Designing a nanobody against a Crp/Fnr family transcriptional regulator

The target was a Crp/Fnr family transcriptional regulator from Gammaproteobacteria.

Target sequence: MTPLTAQALLELIPLDRLKEASTFGALSGSAIEYLLHKGSLLKLSKGEALYQYGDPGGCFYVVLDGALAFYKHHEGKMLYIRDFCFGEELGFMAMVALHHRVGSAEAAEDTIVLEVSCGLFHDLHDTMPADFGVLLLNLSREMARVVRELENRIVKLELPE

Starting nanobody, numbered sequentially along the chain: EVQLVESGGGLVQPGGSLRLSCAASGRAIDGYRMGWFRQAPGKGRELVASIRGSRGKTYYPDSVEGRFTISRDNAKRMVYLQMNSLRAEDTAVYYCAATRGYFGDEDYDYWGQGTQVTVSS

A model of the two together, with the target as the first chain:
Amino acid sequence: MTPLTAQALLELIPLDRLKEASTFGALSGSAIEYLLHKGSLLKLSKGEALYQYGDPGGCFYVVLDGALAFYKHHEGKMLYIRDFCFGEELGFMAMVALHHRVGSAEAAEDTIVLEVSCGLFHDLHDTMPADFGVLLLNLSREMARVVRELENRIVKLELPE
Amino acid sequence: EVQLVESGGGLVQPGGSLRLSCAASGRAIDGYRMGWFRQAPGKGRELVASIRGSRGKTYYPDSVEGRFTISRDNAKRMVYLQMNSLRAEDTAVYYCAATRGYFGDEDYDYWGQGTQVTVSS
Repeated sequence: MTPLTAQALLELIPLDRLKEASTFGALSGSAIEYLLHKGSLLKLSKGEALYQYGDPGGCFYVVLDGALAFYKHHEGKMLYIRDFCFGEELGFMAMVALHHRVGSAEAAEDTIVLEVSCGLFHDLHDTMPADFGVLLLNLSREMARVVRELENRIVKLELPE
Repeated sequence: EVQLVESGGGLVQPGGSLRLSCAASGRAIDGYRMGWFRQAPGKGRELVASIRGSRGKTYYPDSVEGRFTISRDNAKRMVYLQMNSLRAEDTAVYYCAATRGYFGDEDYDYWGQGTQVTVSS
């Protein structure tokens, strides 16, 4: 993994594009720049691991370019779930629930991510509380959407026509 | 929020071709599943093509397989439907739709207003 500066990232991906990210929806430009400057910007080559099953879950990631492939691990089995693309987050559940990684993530192509630590997340709350509230709402809405989708899947599997 | 606007519909003779376009705005659609649906008068909407996320996997029902092709250009926020060998039964309003759902086949969250395709001699 290779670090980037916020300036180098903004030369590649302008702020107007970053505002289109679902995770950054309705965040001020100042909040996005704060996250870019205070967070870790990382380049991954295709196939490079971001994290492994069982690793500490103290941060989440936002995909800024490329894609991450996620694999869920459970009881010795592993299943490819999906790719996470521009503007999507990965790993927030482990960070907020204070547990280790429940799967593995790797770059599906050459990828740039923003790493947001638990510490940075807390700092945003203290520094820009309105923007923190918007970010938390974006993350919560995504979790709610996923829960609904999984519950619908359970109904289909348990009550086939 | 994602907003979708279709264009490229019109009148075409049987055996002809049309290319429909769907312009997306608001949020980036890179990871979205995109679909084209059609609705003939008095009938329900039916899926005629879909393309999933970053891997670009496509689906077509038997009624259009080999005749219709969905594609996307994420940089331009465009989704296309190339329709070849058109038949009278392809006459319908065509809708572009989008969802972030990976597991569901039918639950699309965002819809365009539609574009009319008429196949007539």

All structures and outcomes here were predicted by computer, and none was measured in an experiment.

Mutant 1. The predicted interaction made by the R55D variant lost strength against the starting design, which was the first running best. R55, in the nanobody's CDR2, had formed a salt bridge with target D83 and a hydrogen bond to target Y80, both strand residues. With aspartate there, the complex could not be modelled reliably. Reversing the charge probably turned attraction to D83 into repulsion.

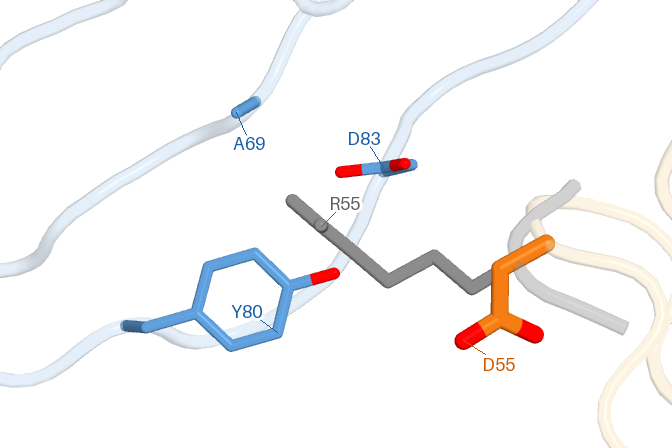
R55D beside target A69, Y80 and D83, with the old side chain in gray, the new one in orange and target residues in blue. The close-ups each come from a single predicted structure, whose polar contacts are dashed; the text follows the consensus of the predictions, so the two can differ.

Mutant 2. For G31R, the call was that predicted binding went down. G31 in CDR1 had only grazed C85 and E88 of the target. Arginine might in principle pair with that glutamate, but no dependable binding mode emerged. There may have been too little room for a long side chain, or the loop may have needed glycine's flexibility.

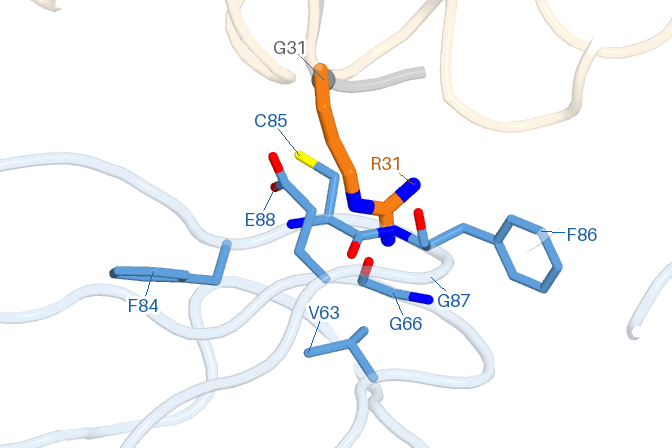
G31R laid onto the earlier design's pose, near target F84, C85, F86 and E88.

Mutant 3. D30Y appeared to leave predicted affinity for the target lower. D30, also in CDR1, had made a salt bridge with target R17 while resting against target F86. Tyrosine offered a ring for the phenylalanine but no charge for the arginine, and the nanobody's placement became uncertain. Losing the ion pair, adding bulk or both could have been responsible.

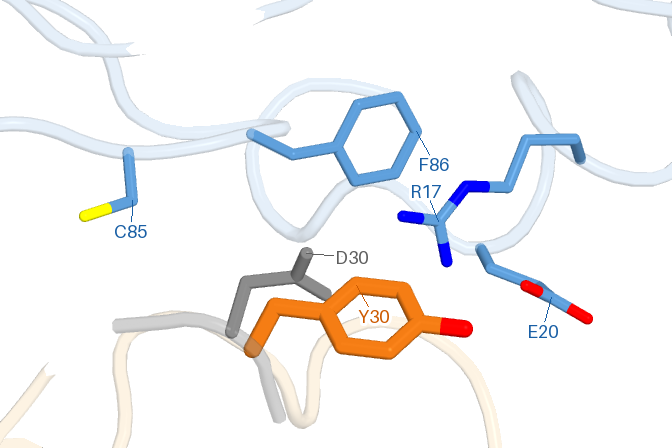
D30Y laid onto the earlier design's pose, with target R17, E20, C85 and F86.

Mutant 4. Next to the running best, the R55Y variant was predicted to bind the target worse. Tyrosine can stack and donate a hydrogen bond, but it cannot reproduce arginine's salt bridge to target D83, and again there was no trustworthy model of the complex. Since a neutral residue fell short as well as an acidic one, the positive charge itself probably mattered.

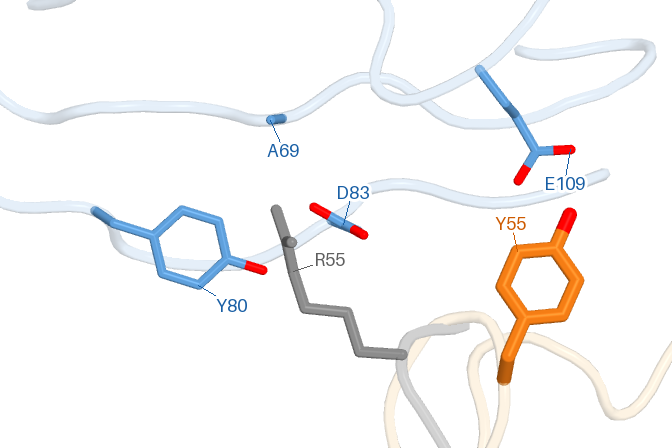
R55Y laid onto the earlier design's pose, with target A69, Y80, D83 and E109.

Mutant 5. The modelled interaction of the T99S/F103L variant gained strength, making it the new running best. Both substitutions were in CDR3, where position 99 had no consistent contact with the target before or after. F103 had leaned on target I81 and L150 and made a backbone hydrogen bond to E149. L103 gave up the I81 and E149 contacts and lay against L150 and R153 on the target's helix, while the neighbouring Y102 gained a backbone hydrogen bond to target R82. A smaller hydrophobic residue may have let the loop settle better, although neither substitution was tested alone.

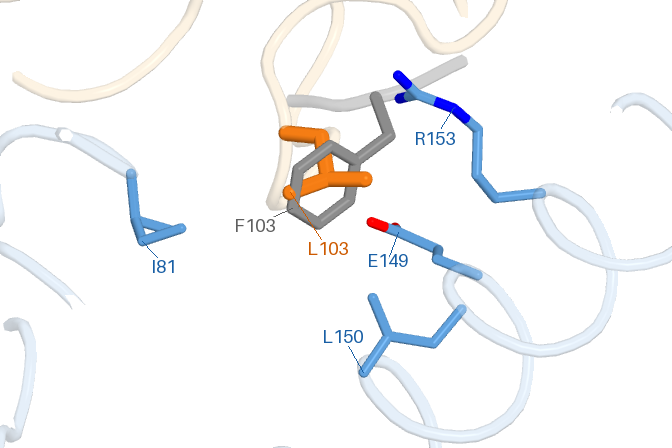
F103L among target I81, E149, L150 and R153.

Mutant 6. The call on R27T was that predicted binding stayed about flat. R27 in CDR1 had brushed past target K19, E20, S22 and G25, and the shorter threonine kept only faint contact with E20 and S22. The arginine seemed to contribute little on balance. The running best was retained, with R27 still in place.

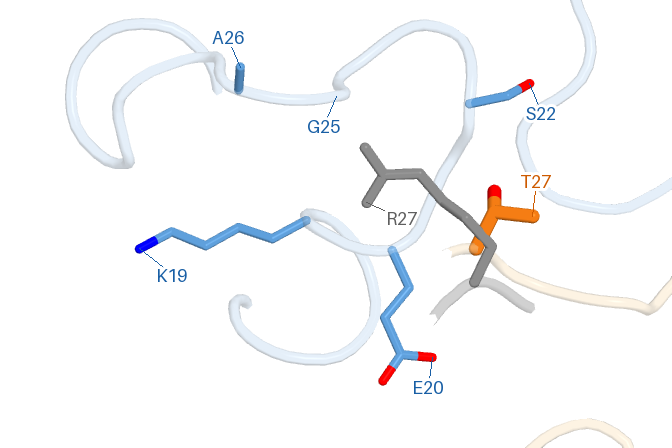
R27T near target K19, E20, S22 and G25.

Mutant 7. It seemed that R27T/A28T left computed affinity far lower. R27 had been peripheral, but A28 had sat against target F86, and the double mutant had no convincing docked position. Because R27T alone had been roughly neutral, A28T was the likelier cause. A branched, polar threonine may not have fitted where alanine's methyl group met the ring.

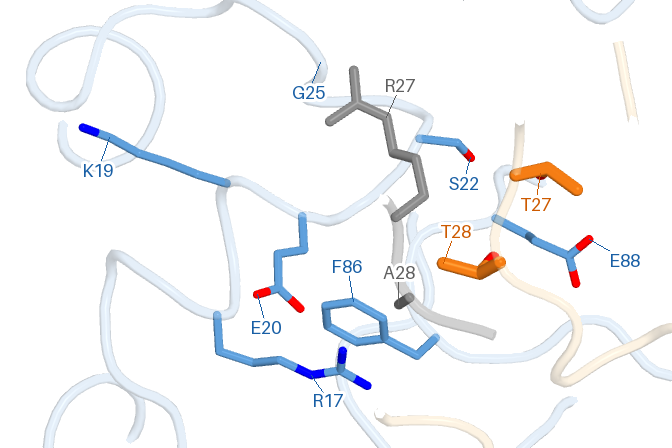
R27T/A28T, with target R17, K19, E20, S22 and F86.

Mutant 8. Compared with the running best, the R27E variant was predicted to bind far better, and it took over with T99S/F103L carried along. The contacts did not explain the gain: like threonine, glutamate only skimmed target E20 and S22, and it formed no salt bridge. Removing the positive charge had not been enough in R27T, so the added negative charge may have helped, perhaps through longer-range attraction to target R17 and K19.

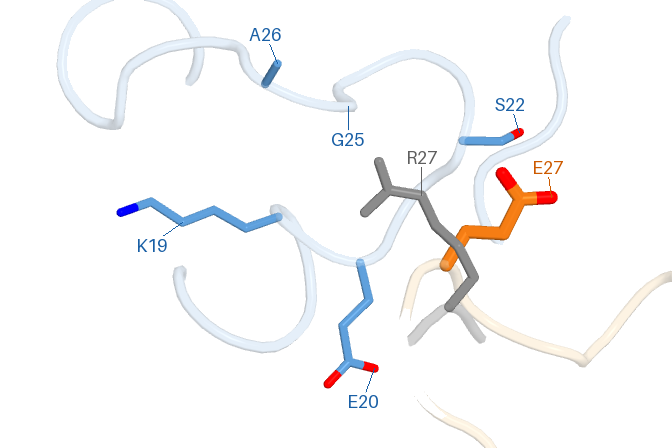
R27E near target K19, E20, S22 and G25.

Mutant 9. The predicted interaction of the Y102W/D109W variant was weaker than that of the running best. In CDR3, Y102 had nestled among target I81, R82, F84 and V146, with backbone hydrogen bonds to R82 and E149. Tryptophan kept that packing and extended it to E149, but lost the bond to R82. Next door, L103 came away from target L150 and gained a backbone bond to E149. The larger ring may have displaced the loop, though D109W could also have contributed despite making no lasting contact with the target.

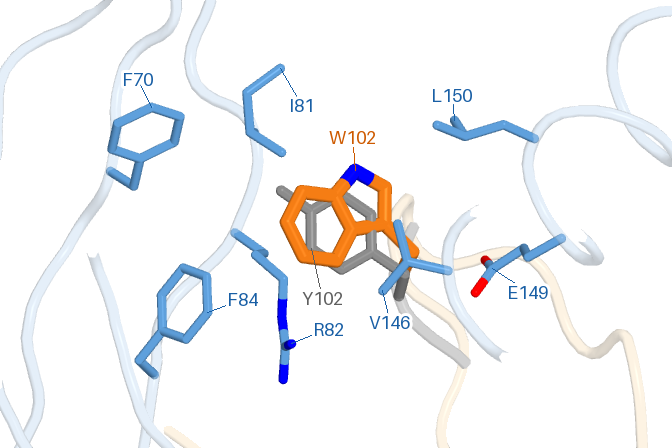
Y102W among target I81, R82, F84, V146 and E149.

Mutant 10. For D30E/R55M, the prediction was that binding went sharply down. The substitutions altered the nanobody's salt bridges to target R17 and D83, respectively, and no reliable complex was obtained. Glutamate kept the charge at position 30 but lengthened its reach, while methionine kept a long side chain at 55 without the charge. The result agreed with the earlier losses at R55, but it could not show whether glutamate alone was tolerated.

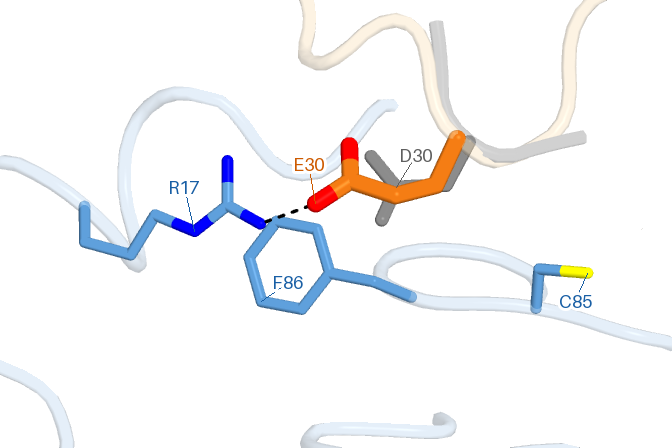
D30E beside target R17, C85 and F86.

Mutant 11. D30T/Y102T appeared to leave modelled affinity much lower. The nanobody shifted on the target: T30 left R17 and F86 to touch A67 and hydrogen-bond with target E109, and T102 retained only the packing against R82. The nanobody's A28 also lost its hold on target E20 and F86. New hydrogen bonds from CDR2 to target Y80, I81 and D83 evidently did not compensate for losing an ion pair and an aromatic ring together.

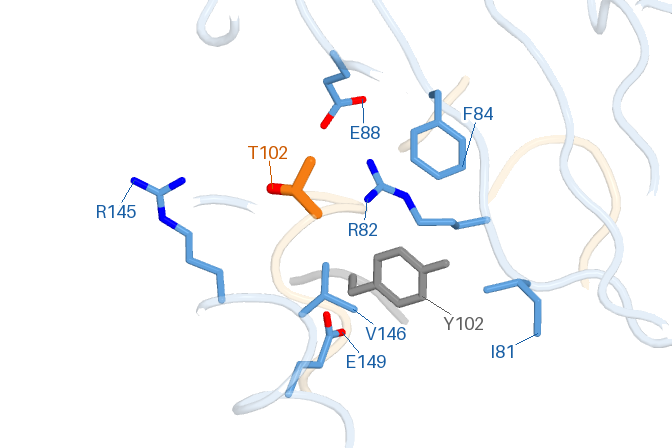
Y102T with target I81, R82, F84, V146 and E149.

Mutant 12. Set against the running best, the Y102Q variant was expected to bind far worse. Glutamine still touched target R82 and kept the backbone hydrogen bond to E149, but it lost the bond to R82 and the packing against I81, F84 and V146. This single substitution suggested that those hydrophobic target residues needed a broad ring, which a slender polar side chain could not replace.

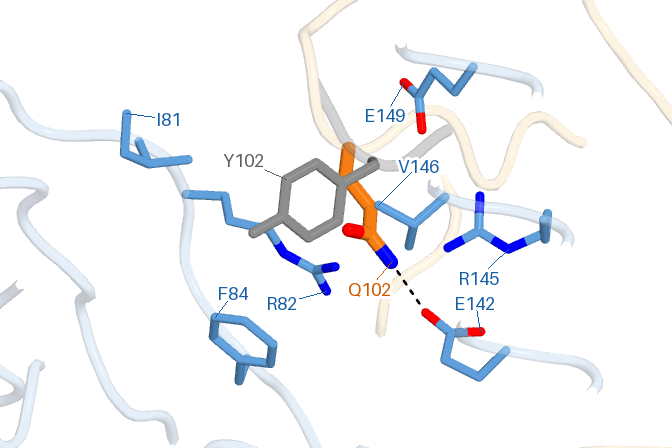
Y102Q with target I81, R82, F84, V146 and E149.

Mutant 13. The computed interaction of the D30Q/G101K variant lost a great deal of strength. Glutamine removed the charge that had paired with target R17. Lysine replaced a CDR3 glycine that had lain lightly against target R82, R145 and E149, bringing bulk and positive charge close to the arginines. The model could not place this mutant with confidence, and either substitution might have been the cause.

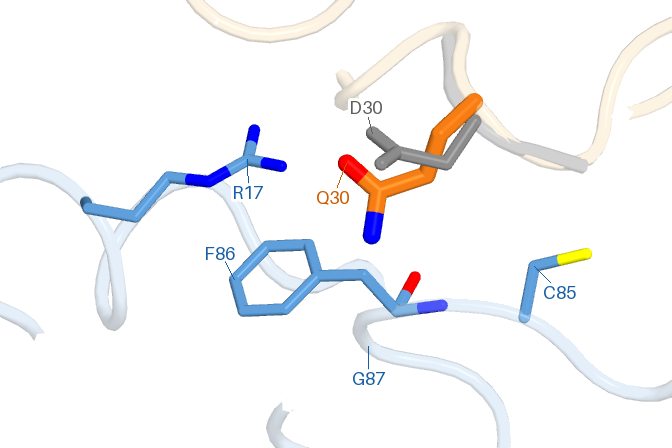
D30Q laid onto the earlier design's pose, with target R17, C85, F86 and G87.

Mutant 14. The call for E27F was that predicted binding fell steeply. E27 had made only glancing contact with target E20 and S22, yet phenylalanine left no credible binding mode. Lost contacts could hardly account for that. Given the results with arginine, threonine and glutamate, this polar edge of the interface seemed to accept polar residues, prefer an acid and disfavor a hydrophobic ring.

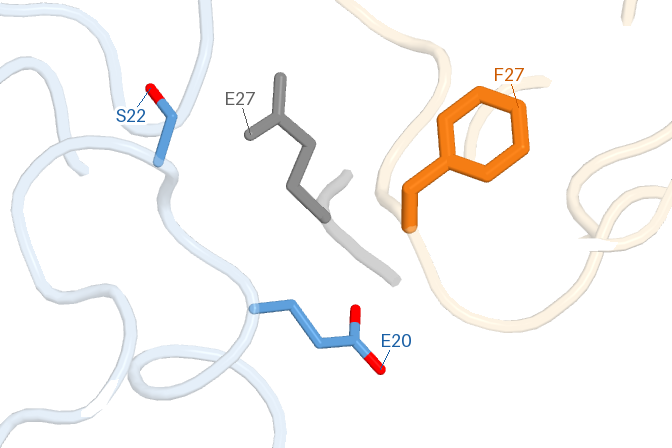
E27F beside target E20 and S22.

Mutant 15. It looked as though R100K/Y102K left predicted affinity far lower. R100 in CDR3 had made a salt bridge with target E142, a hydrogen bond to S22 and a backbone hydrogen bond to R145. Lysine lost these while remaining against the like-charged R145. K102 found a salt bridge with target E88, but it gave up I81, F84 and V146 and put its charge beside R82. The nanobody's D105 also lost its salt bridge to target R153. Lysine seemed to mimic neither arginine's branched tip nor tyrosine's ring, though the two effects could not be separated.

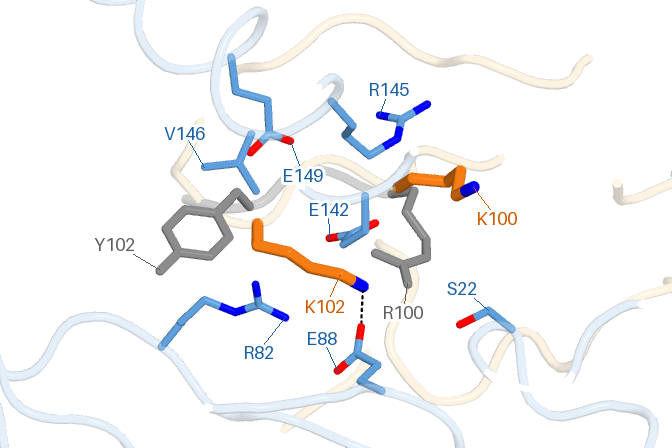
R100K/Y102K with target S22, R82, E88, E142, R145 and E149.

Mutant 16. Relative to the running best, the R100I/G101N variant was modelled as binding far worse. Isoleucine still lay on target R145 but had no polar group to offer E142 or S22. N101 pressed against target E149, which glycine had scarcely reached, while Y102 lost its contact with target F84 and its backbone bond to R82. The pair probably both removed a polar anchor and disturbed the loop.

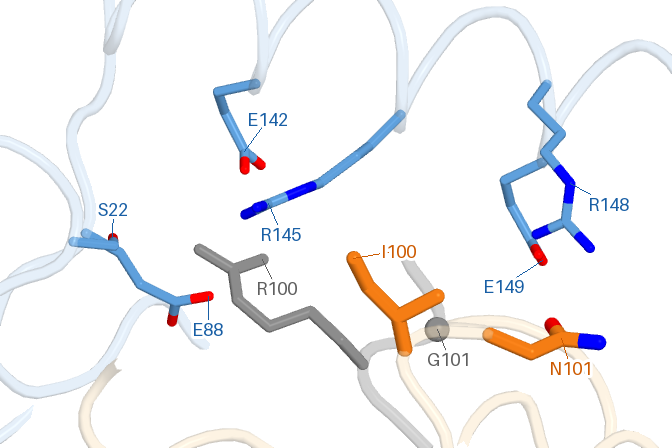
R100I/G101N with target S22, E142, R145 and E149.

Mutant 17. The predicted interaction made by the L103Q variant weakened greatly. Leucine had fitted against target L150 and R153, whereas glutamine lost L150 and made only slight contact with E149 and R153. Farther away, the nanobody's A28 and R77 lost contacts with target E20. A new backbone bond from R100 to target R82 and a salt bridge from D107 to target K156 did not make up the difference. Hydrophobic contact at 103 may have helped seat the whole nanobody.

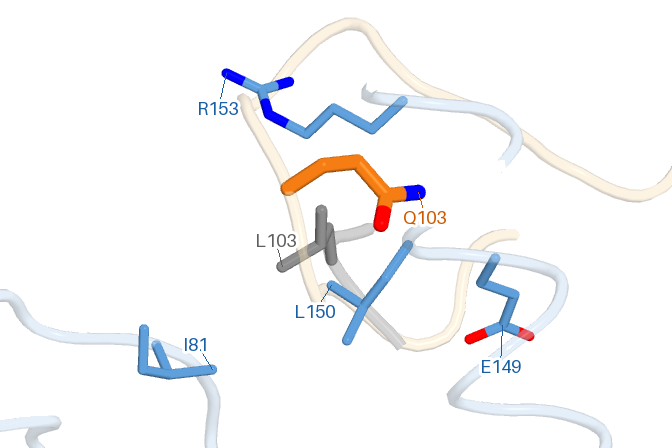
L103Q with target I81, E149, L150 and R153.

Mutant 18. For R100Y, the call was that computed binding went down. Tyrosine lay across target E88, E142 and R145 and hydrogen-bonded to E142, but the salt bridge was gone, as were the bonds to S22 and the backbone bond with R145. Escaping the like charge of R145 was apparently not worth that cost. With the lysine and isoleucine mutants, this pointed to a need for arginine's combination of charge, reach and hydrogen bonding.

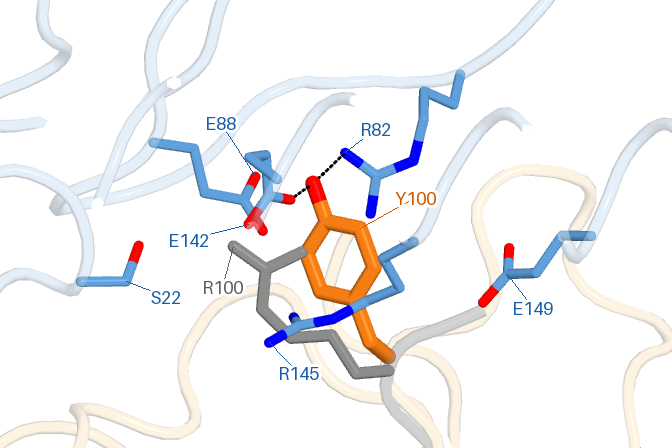
R100Y with target S22, E88, E142 and R145.

The best design overall was mutant 8, carrying R27E/T99S/F103L. It was predicted to bind far better than the starting nanobody, with moderate confidence in the modelled interface.

Final sequence: EVQLVESGGGLVQPGGSLRLSCAASGEAIDGYRMGWFRQAPGKGRELVASIRGSRGKTYYPDSVEGRFTISRDNAKRMVYLQMNSLRAEDTAVYYCAASRGYLGDEDYDYWGQGTQVTVSS

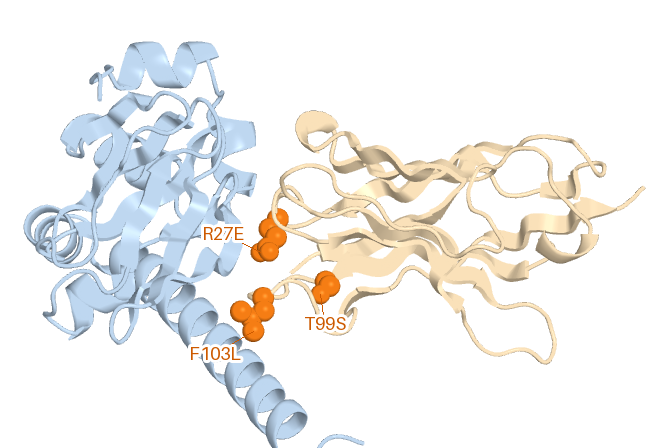
The final complex, with the target in pale blue, the nanobody in pale orange and side chains that differ from the start as orange spheres.

Against this target, the predictions favored a hydrophobic CDR3 contact surrounded by well-matched charges. Position 102 did best as tyrosine, covering target I81, R82, F84 and V146, and position 103 as a hydrophobic residue against target L150 and R153, with leucine preferred in the company of S99. Arginine was favored at 100 to reach target E142 and S22, and at 55 to pair with target D83. In CDR1, the preferred residues were aspartate at 30 for target R17, a small alanine at 28 against target E20 and F86, and glutamate at 27, despite its minimal contact. The nanobody's S54, R77 and D105 added polar contacts to target D83, E20 and R153, respectively, but were never varied.

The predictions argued against removing the charges at 30, 55 or 100, putting polar non-aromatic side chains at 102 or 103, and placing a hydrophobic ring at 27. They also disfavored enlarging A28 or G31. Tryptophan at 102 and larger residues at G101 looked unpromising too, though those were seen only alongside other substitutions.